# Design review: a minibinder against an MPN domain-containing protein

The target was an MPN domain-containing protein from Bacteroidota.

Target sequence, possibly a single domain of the protein: MPIRKSGAVDCRGDVCDPRLIFQTAILAHASSIILSHSHPSGNTKPSAADISLTKRMVEPGRLLEIQVLDHLIITVDGCTSMADDGLM

Starting binder sequence: RRLRRRIKKALLKAFKFALKEKKKRRVLIIIQPSEEETIEEVIKIAKRIIREILKSEGLTIDPEEVEIRYEKIGGRGIIPLVLPFRPGKR

Folding the sequences together gives this model.
């Protein structure tokens, strides 16, 4: 496919593409980012993919001076802050 | 529903960051709605919560300087929030 829709990058409800996130931050003139999403299962534990994505964004954010401050996972049973839990 | 609580927690975290900074900061907050939540509902709730937080926390941030945008990333919406914090005022 010669053209790729950005919206098809993550159809499962995860924040998935660092390029799109940083593009949005740059266009909004943001100096920092907070990520937030929910797990349909109610499980507050971040997946390995959530942790990997978040960790991969930290160094580019530092270099661009657009700091990734936290990634919050919010469900009916609670909320997990990846920064507070040392997962970033 | 849990959407209001999620938006409130994200906004409070952003306000705490802005209060610690000595420079004017713009904070992007990404909120992914569930499949049952509409973009309009998310924006409406966010505006209401911003007014409540500014009033209850005694913050000196002008509500008109808080920018709310909507953007889709990966088929879900985000709400860019800009907090124009100024050092030396609370």
């Amino acid at each position: 496919m010669p053209i790729r829709k950005s919206g098809a990058v993550d159809c499962r409800g995860d924040v998935c593409d660092p390029r799109l996130i940083f593009q949005t931050a740059i266009l909004a003139h943001a100096s920092s980012i907070i990520l937030s999403h929910s797990h349909p299962s109610g499980n507050t534990k971040p997946s390995a993919a959530d942790i990997s994505l978040t960790k991969r964004m930290v160094e580019p954010g530092r270099l661009l001076e657009i700091q990734v401050l936290d990634h919050l996972i919010i469900t009916v049973d609670g909320c997990t802050s990846m920064a507070d839990d040392g997962l970033m | 529903r849990r959407l209001r609580r999620r938006i409130k927690k994200a906004l409070l975290k952003a306000f705490k960051f802005a209060l610690k900074e000595k420079k004017k900061r713009r904070v992007l907050i990404i909120i992914q709605p569930s499949e049952e939540e509409t973009i309009e509902e998310v924006i409406k709730i966010a505006k209401r919560i911003i007014r409540e937080i500014l009033k209850s926390e005694g913050l000196t941030i002008d509500p008109e300087e808080v920018e709310i945008r909507y953007e889709k990333i990966g088929g879900r919406g985000i709400i860019p929030l800009v907090l124009p914090f100024r050092p030396g005022k609370r």

Every structure and outcome described here was computed, and none was measured.

## The first strand and the helices

Step 1 changed binder arginine 25 to lysine. With this change, predicted binding appeared unaffected relative to the parent, meaning the best design so far, here the starting sequence. Both side chains, on the binder's first strand, only grazed target Ser31. Binder Lys13 lost its contact with target Ile34 at no evident cost, and the parent was kept.

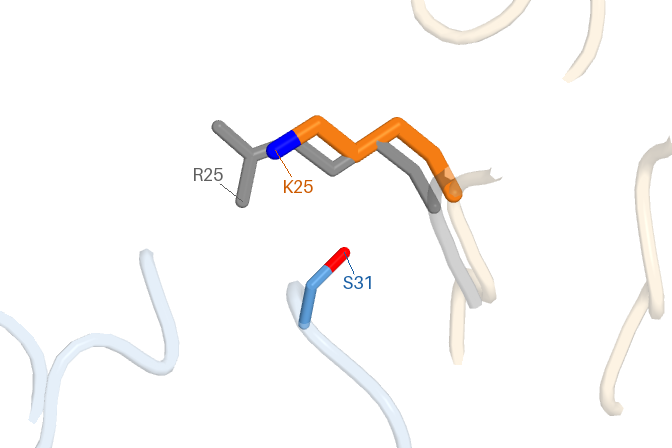
Arginine 25 to lysine near target Ser31, with the old side chain in gray, the new one in orange and target residues in blue. The close-ups each come from a single predicted structure, whose polar contacts are dashed; the text follows the consensus of the predictions, so the two can differ.

Step 2 changed arginine 2 to lysine and glycine 74 to arginine. In this variant, the modelled association was about as strong as in the parent. On the binder's first helix, Lys2 reached target Thr75 as well as Val76, while loop residue Arg74 met target Leu20, where the glycine had made no lasting contact. The extra contacts brought no clear benefit, and neither change was retained.

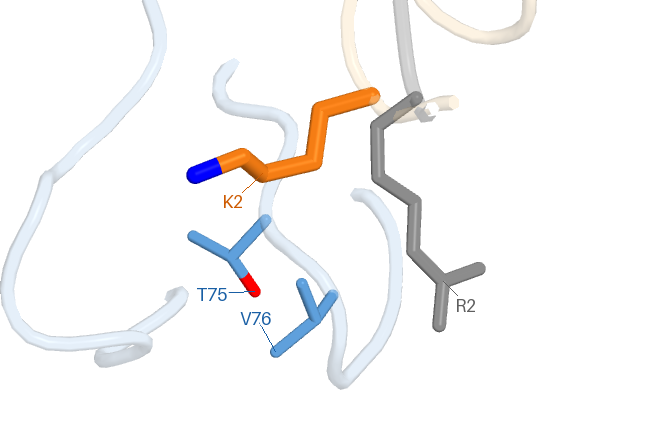
Arginine 2 to lysine, with target Thr75 and Val76.

Step 3 changed arginine 25 to serine, and the predicted binding outlook was neutral. Serine brushed target Ser31 just as arginine had, suggesting that this position needed neither length nor positive charge. The parent stayed.

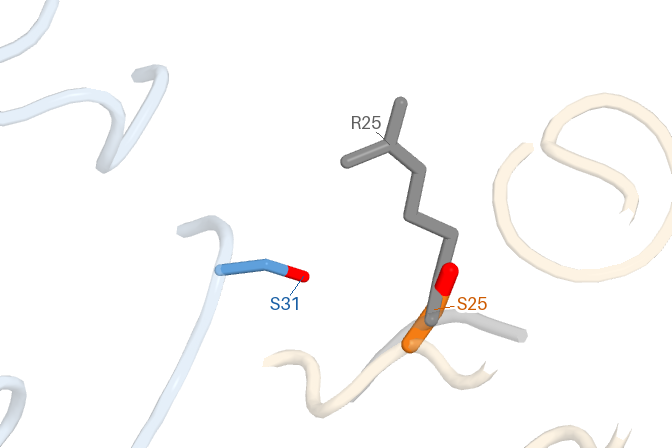
Arginine 25 to serine, with target Ser31.

Step 4, serine 56 to glutamate, was roughly neutral for computed affinity. This position on the binder's second helix made no consistent contact with the target before or after, which probably explained why the added charge mattered so little. The change was set aside.

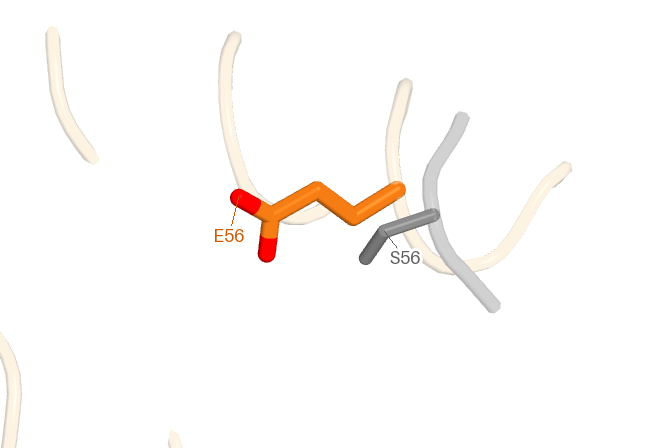
Serine 56 to glutamate, with no target residue near enough to show.

Step 5 changed arginine 26 to glutamate and glutamine 32 to asparagine. In their presence, predicted binding appeared diminished. In the parent's first strand, Arg26 had hydrogen-bonded to the backbone of target Ala28 and His29, and Gln32 to that of target Asp14. The variant could not be placed reliably on the target, so its contacts were unknown. Reversing one charge or shortening the other side chain might have undone those bonds, but the two effects could not be separated. Both changes were dropped.

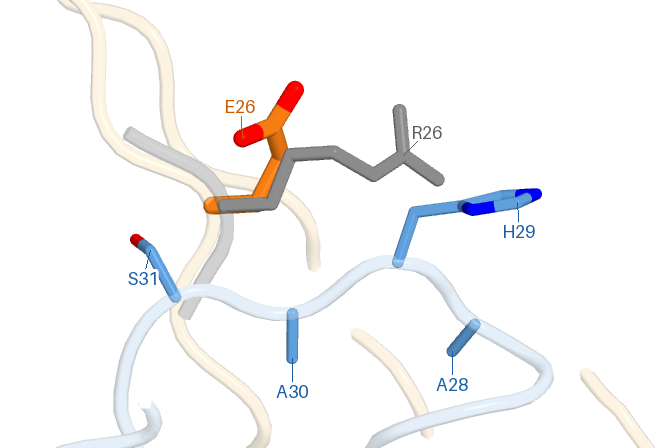
Arginine 26 to glutamate, with target Ala28, His29, Ala30 and Ser31.

Step 6 changed arginine 2 to methionine and glutamine 32 to phenylalanine. This variant was predicted to hold the target more strongly than the parent did. Binder Met2 lay against target Thr75 in addition to Val76. Binder Phe32 gave up glutamine's hydrogen bond to target Asp14 and its contact with Val15, settling against Cys16, Leu35 and His37 while keeping the backbone pairing with Ser36. An aromatic ring plausibly suited this partly nonpolar patch, although neither change was tested alone. The pair became the new parent.

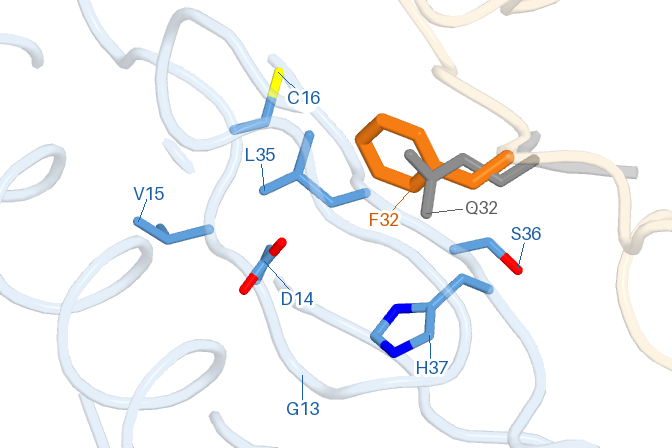
Glutamine 32 to phenylalanine, with target Asp14, Val15, Cys16, Leu35, Ser36 and His37.

## The third strand and the target's helix

Step 7 changed proline 80 to leucine, and the computed outlook for binding was positive. On the binder's third strand, proline had scarcely reached target Thr24, whereas leucine rested against it. Leucine's longer reach may have helped, as may the removal of proline, which generally fits strands poorly. The change was carried forward despite lost contacts elsewhere, including binder Leu28 with target Ile33 and binder Ile30 with target Ile21.

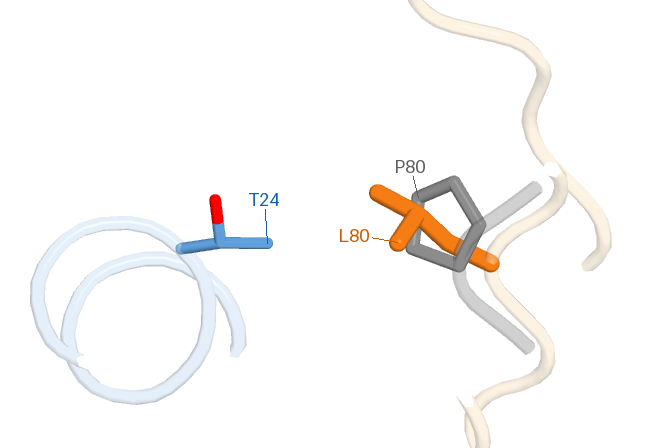
Proline 80 to leucine, with target Thr24.

## The first helix and the target's sheet

Step 8, arginine 6 to tyrosine with isoleucine 29 to phenylalanine, reduced predicted affinity. Binder Tyr6 kept arginine's contact with target Ile74 and added packing and hydrogen bonds at target Ser36 and His37. Binder Phe29 pressed on target Ile34 and Ser36, where isoleucine had only skimmed Ile34. Although binder Arg26 lost its hydrogen bond to the backbone of target His29, the mostly richer contacts did not explain the decline. The parent was kept.

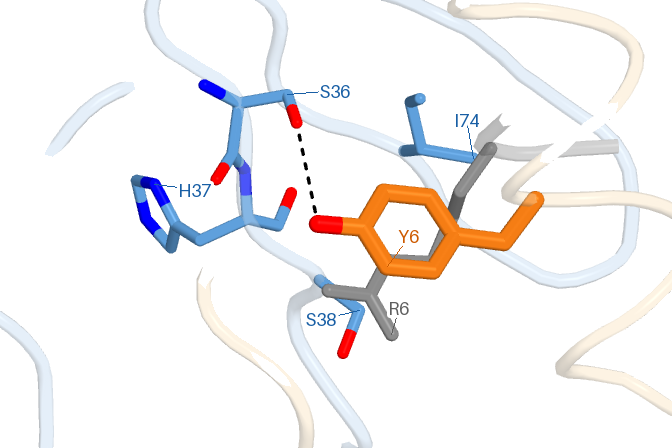
Arginine 6 to tyrosine, with target Ser36, His37, Ser38 and Ile74.

Step 9 changed arginine 6 to methionine and valine 27 to isoleucine. With both present, modelled binding appeared greatly enhanced. Binder Met6 extended beyond target Ile74 to His37 and Ser38, and its backbone hydrogen-bonded to Ser36. Binder Ile27 covered target Ser32 and Leu69 as well as valine's partner, Ile34. Binder Arg5 also gained contacts with target Val76 and Gly78. Better-fitting nonpolar side chains may have seated the binder more snugly on the target's sheet, though the share of each was unknown. Both entered the parent.

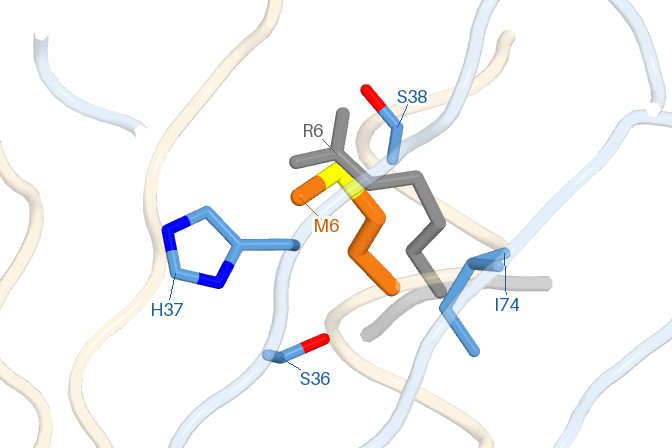
Arginine 6 to methionine, with target Ser36, His37, Ser38 and Ile74.

Step 10 changed lysine 9 to arginine. The variant was expected to bind about as strongly as the parent. Either side chain lay across target Ile74 and Cys79, so arginine's larger charged head seemed to offer nothing extra. Lysine was retained.

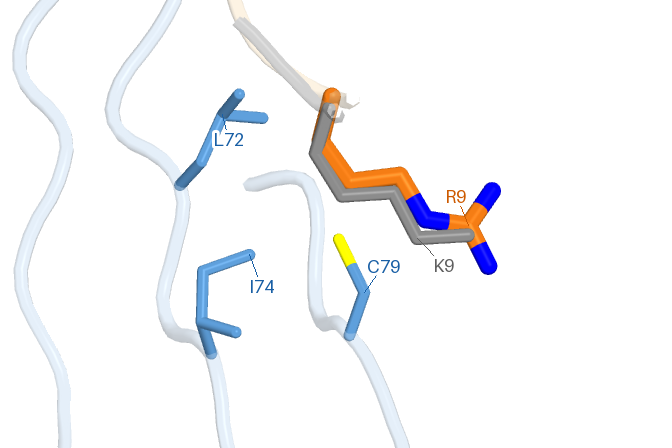
Lysine 9 to arginine, with target Leu72, Ile74 and Cys79.

Step 11 changed arginine 5 to glutamine, with a neutral outlook for predicted binding. Arginine had leaned on target Val76 and hydrogen-bonded to the backbone of Thr75 and Gly78, while glutamine made only glancing contact with target Ile74. Those bonds apparently contributed little on balance, perhaps because water could replace them. The parent stood.

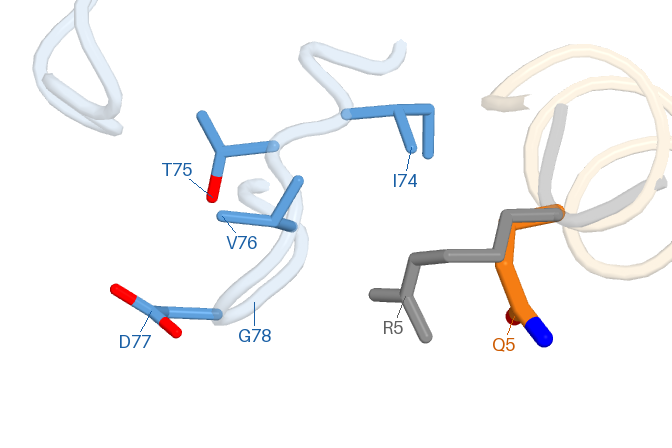
Arginine 5 to glutamine, with target Ile74 through Gly78.

Step 12, phenylalanine 17 to leucine, left computed affinity about the same. Leucine preserved the contact with target Leu69, suggesting that a nonpolar side chain sufficed without a ring. Binder Arg25 gained a hydrogen bond to target Ser32, while binder Met6 lost its bond to target Ser36. The change was not adopted.

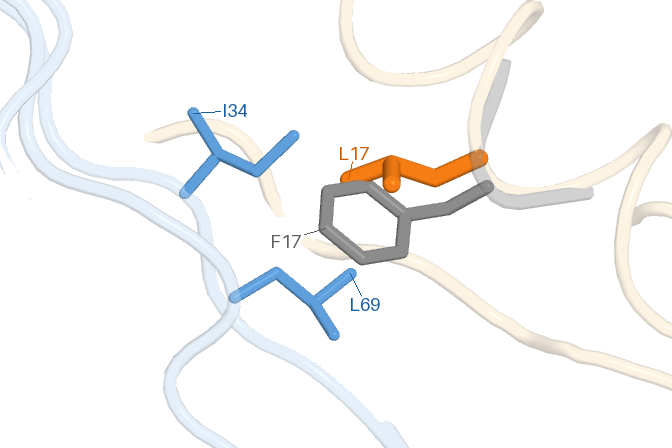
Phenylalanine 17 to leucine, with target Ile34 and Leu69.

Step 13 changed lysine 9 to leucine and alanine 10 to glycine. In their presence, predicted binding appeared unaltered. Binder Leu9 covered target Ile74 and Cys79 as lysine had, which pointed to a role for the hydrocarbon chain more than the charge. Glycine, like alanine, hardly met target Ile34 and Leu72. Neither change went forward.

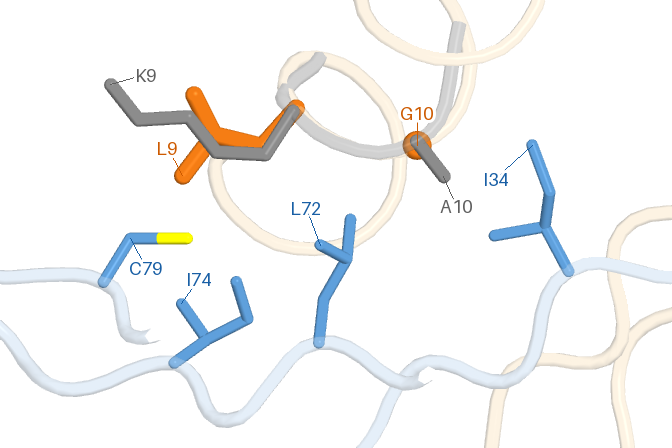
Lysine 9 to leucine and alanine 10 to glycine, with target Ile34, Leu72, Ile74 and Cys79.

## The binder's strands and the middle of its first helix

Step 14 changed arginine 76 to histidine. In this variant, modelled binding was about as strong as in the parent. On the binder's third strand, a faint contact with target Arg12 gave way to packing against target Val15. The exchange made no clear difference, and arginine stayed.

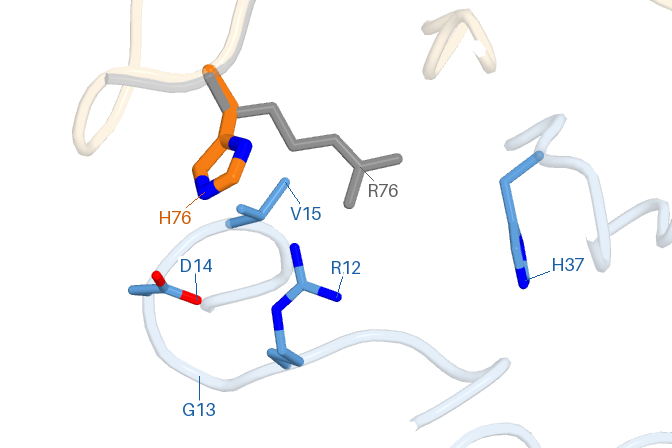
Arginine 76 to histidine, with target Arg12 through Val15 and His37.

Step 15 changed alanine 10 to serine and arginine 25 to valine, and the predicted binding outlook was positive. Where alanine had made only marginal contacts, binder Ser10 hydrogen-bonded to target Ser36, while the backbone of binder Met6 ceased to. Binder Val25 remained at the fringe near target Ser31, and binder Val82 gained a contact with target Ala28. The small hydroxyl may have supplied a well-placed polar partner, and valine may have steadied the strand, but neither was isolated. Together they formed the new parent.

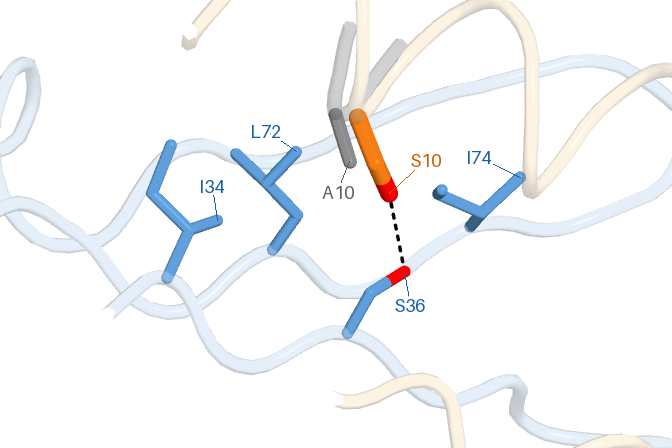
Alanine 10 to serine, with target Ile34, Ser36, Leu72 and Ile74.

Step 16, leucine 28 to tryptophan, sharply reduced predicted affinity. Tryptophan kept leucine's backbone pairing with target Ser32 and Ile34 and its contacts with Thr24 and Ala25, and also reached target Ala28 and Ala30. However, binder Val82 lost target Ala28, and binder Arg5 lost target Ile74. The ring was probably too bulky for the space beside the target's helix and disturbed the surrounding fit. Leucine was kept.

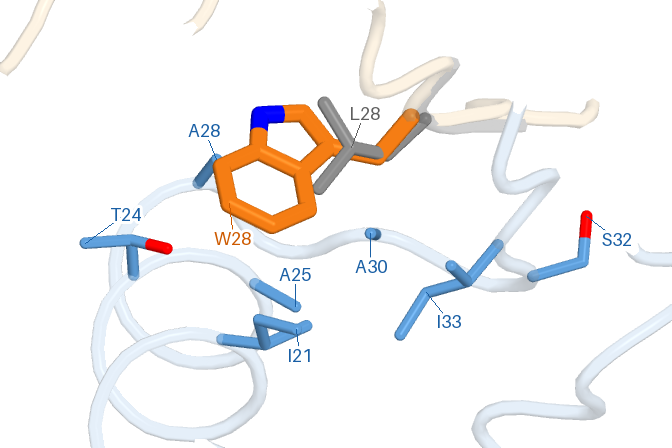
Leucine 28 to tryptophan, with target Ile21, Thr24, Ala25, Ala28, Ala30, Ser32 and Ile33.

Step 17 changed valine 66 to alanine and arginine 76 to lysine. With these changes, computed binding appeared unaffected. Binder loop position 66 had no stable target contact in either form. Binder Arg76 had rested on target Val15 in this parent, whereas lysine sat near the similarly charged target Arg12, without an evident net penalty. The parent remained.

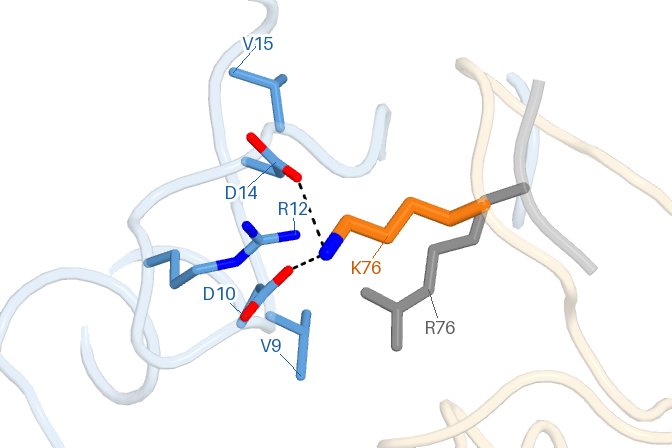
Arginine 76 to lysine, with target Val9, Asp10, Arg12, Asp14 and Val15.

Step 18 changed methionine 6 to isoleucine and serine 10 to isoleucine. The variant's predicted hold on the target was weaker than the parent's. Binder Ile6 retained target Ile74 but no longer reached His37 or Ser38, and binder Ile10 touched target Ser36 without the hydrogen bond. Shorter reach, a lost polar partner or two beta-branched residues in a helix could each have contributed. Both changes were discarded.

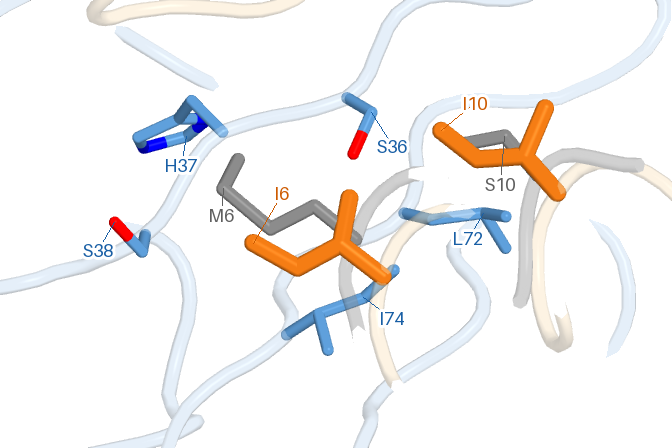
Methionine 6 to isoleucine and serine 10 to isoleucine, with target Ser36, His37, Ser38, Leu72 and Ile74.

## The whole interface

The best design was the parent formed in step 15, predicted to bind far better than the start and with a confidently modelled interface. It carried Met2, Met6, Ser10, Val25, Ile27, Phe32 and Leu80 from steps 6, 7, 9 and 15.

Final binder sequence: RMLRRMIKKSLLKAFKFALKEKKKVRILIIIFPSEEETIEEVIKIAKRIIREILKSEGLTIDPEEVEIRYEKIGGRGIILLVLPFRPGKR

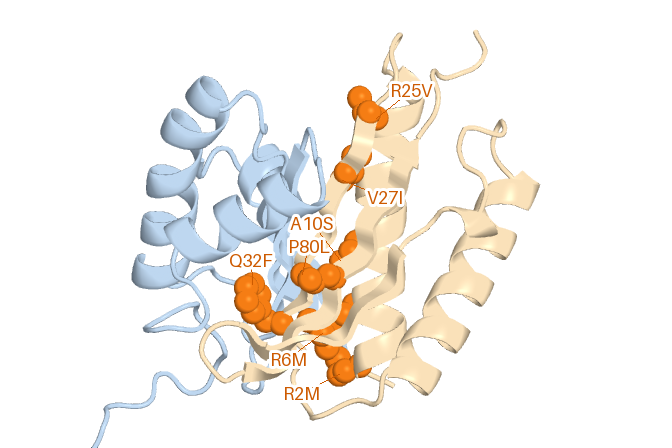
The final complex, with the target in pale blue, the binder in pale orange and side chains that differ from the start as orange spheres.

The predictions favored a binder strand whose positions 26, 28, 30 and 32 paired through the backbone with the target between Ser31 and Ser36. Along it, the preferred design had arginine at 26 beside target Ala28 and His29, medium-sized aliphatic residues at 27, 28 and 30, and phenylalanine at 32 against target Cys11, Val15, Cys16 and His37. Leucine at binder position 80, against target Thr24, was the only gain traced to a single change.

On the first helix, the predictions favored designs with methionine at 2 and 6 around target Ile74, and a small hydroxyl at 10 facing target Ser36. Binder Lys13 formed salt bridges with target Asp70 and Asp84, though it was never varied. Binder position 9 accepted charged or nonpolar chains that covered target Ile74 and Cys79, position 17 accepted phenylalanine or leucine, and positions 5, 25 and 76 tolerated the alternatives tried.

The predictions argued most clearly against tryptophan at binder position 28. They also disfavored three binder combinations, tested only as pairs: Glu26 with Asn32, Tyr6 with Phe29, and Ile6 with Ile10. Overall, they favored side chains sized to their sites around an intact strand pairing, and additional contacts alone were an unreliable guide.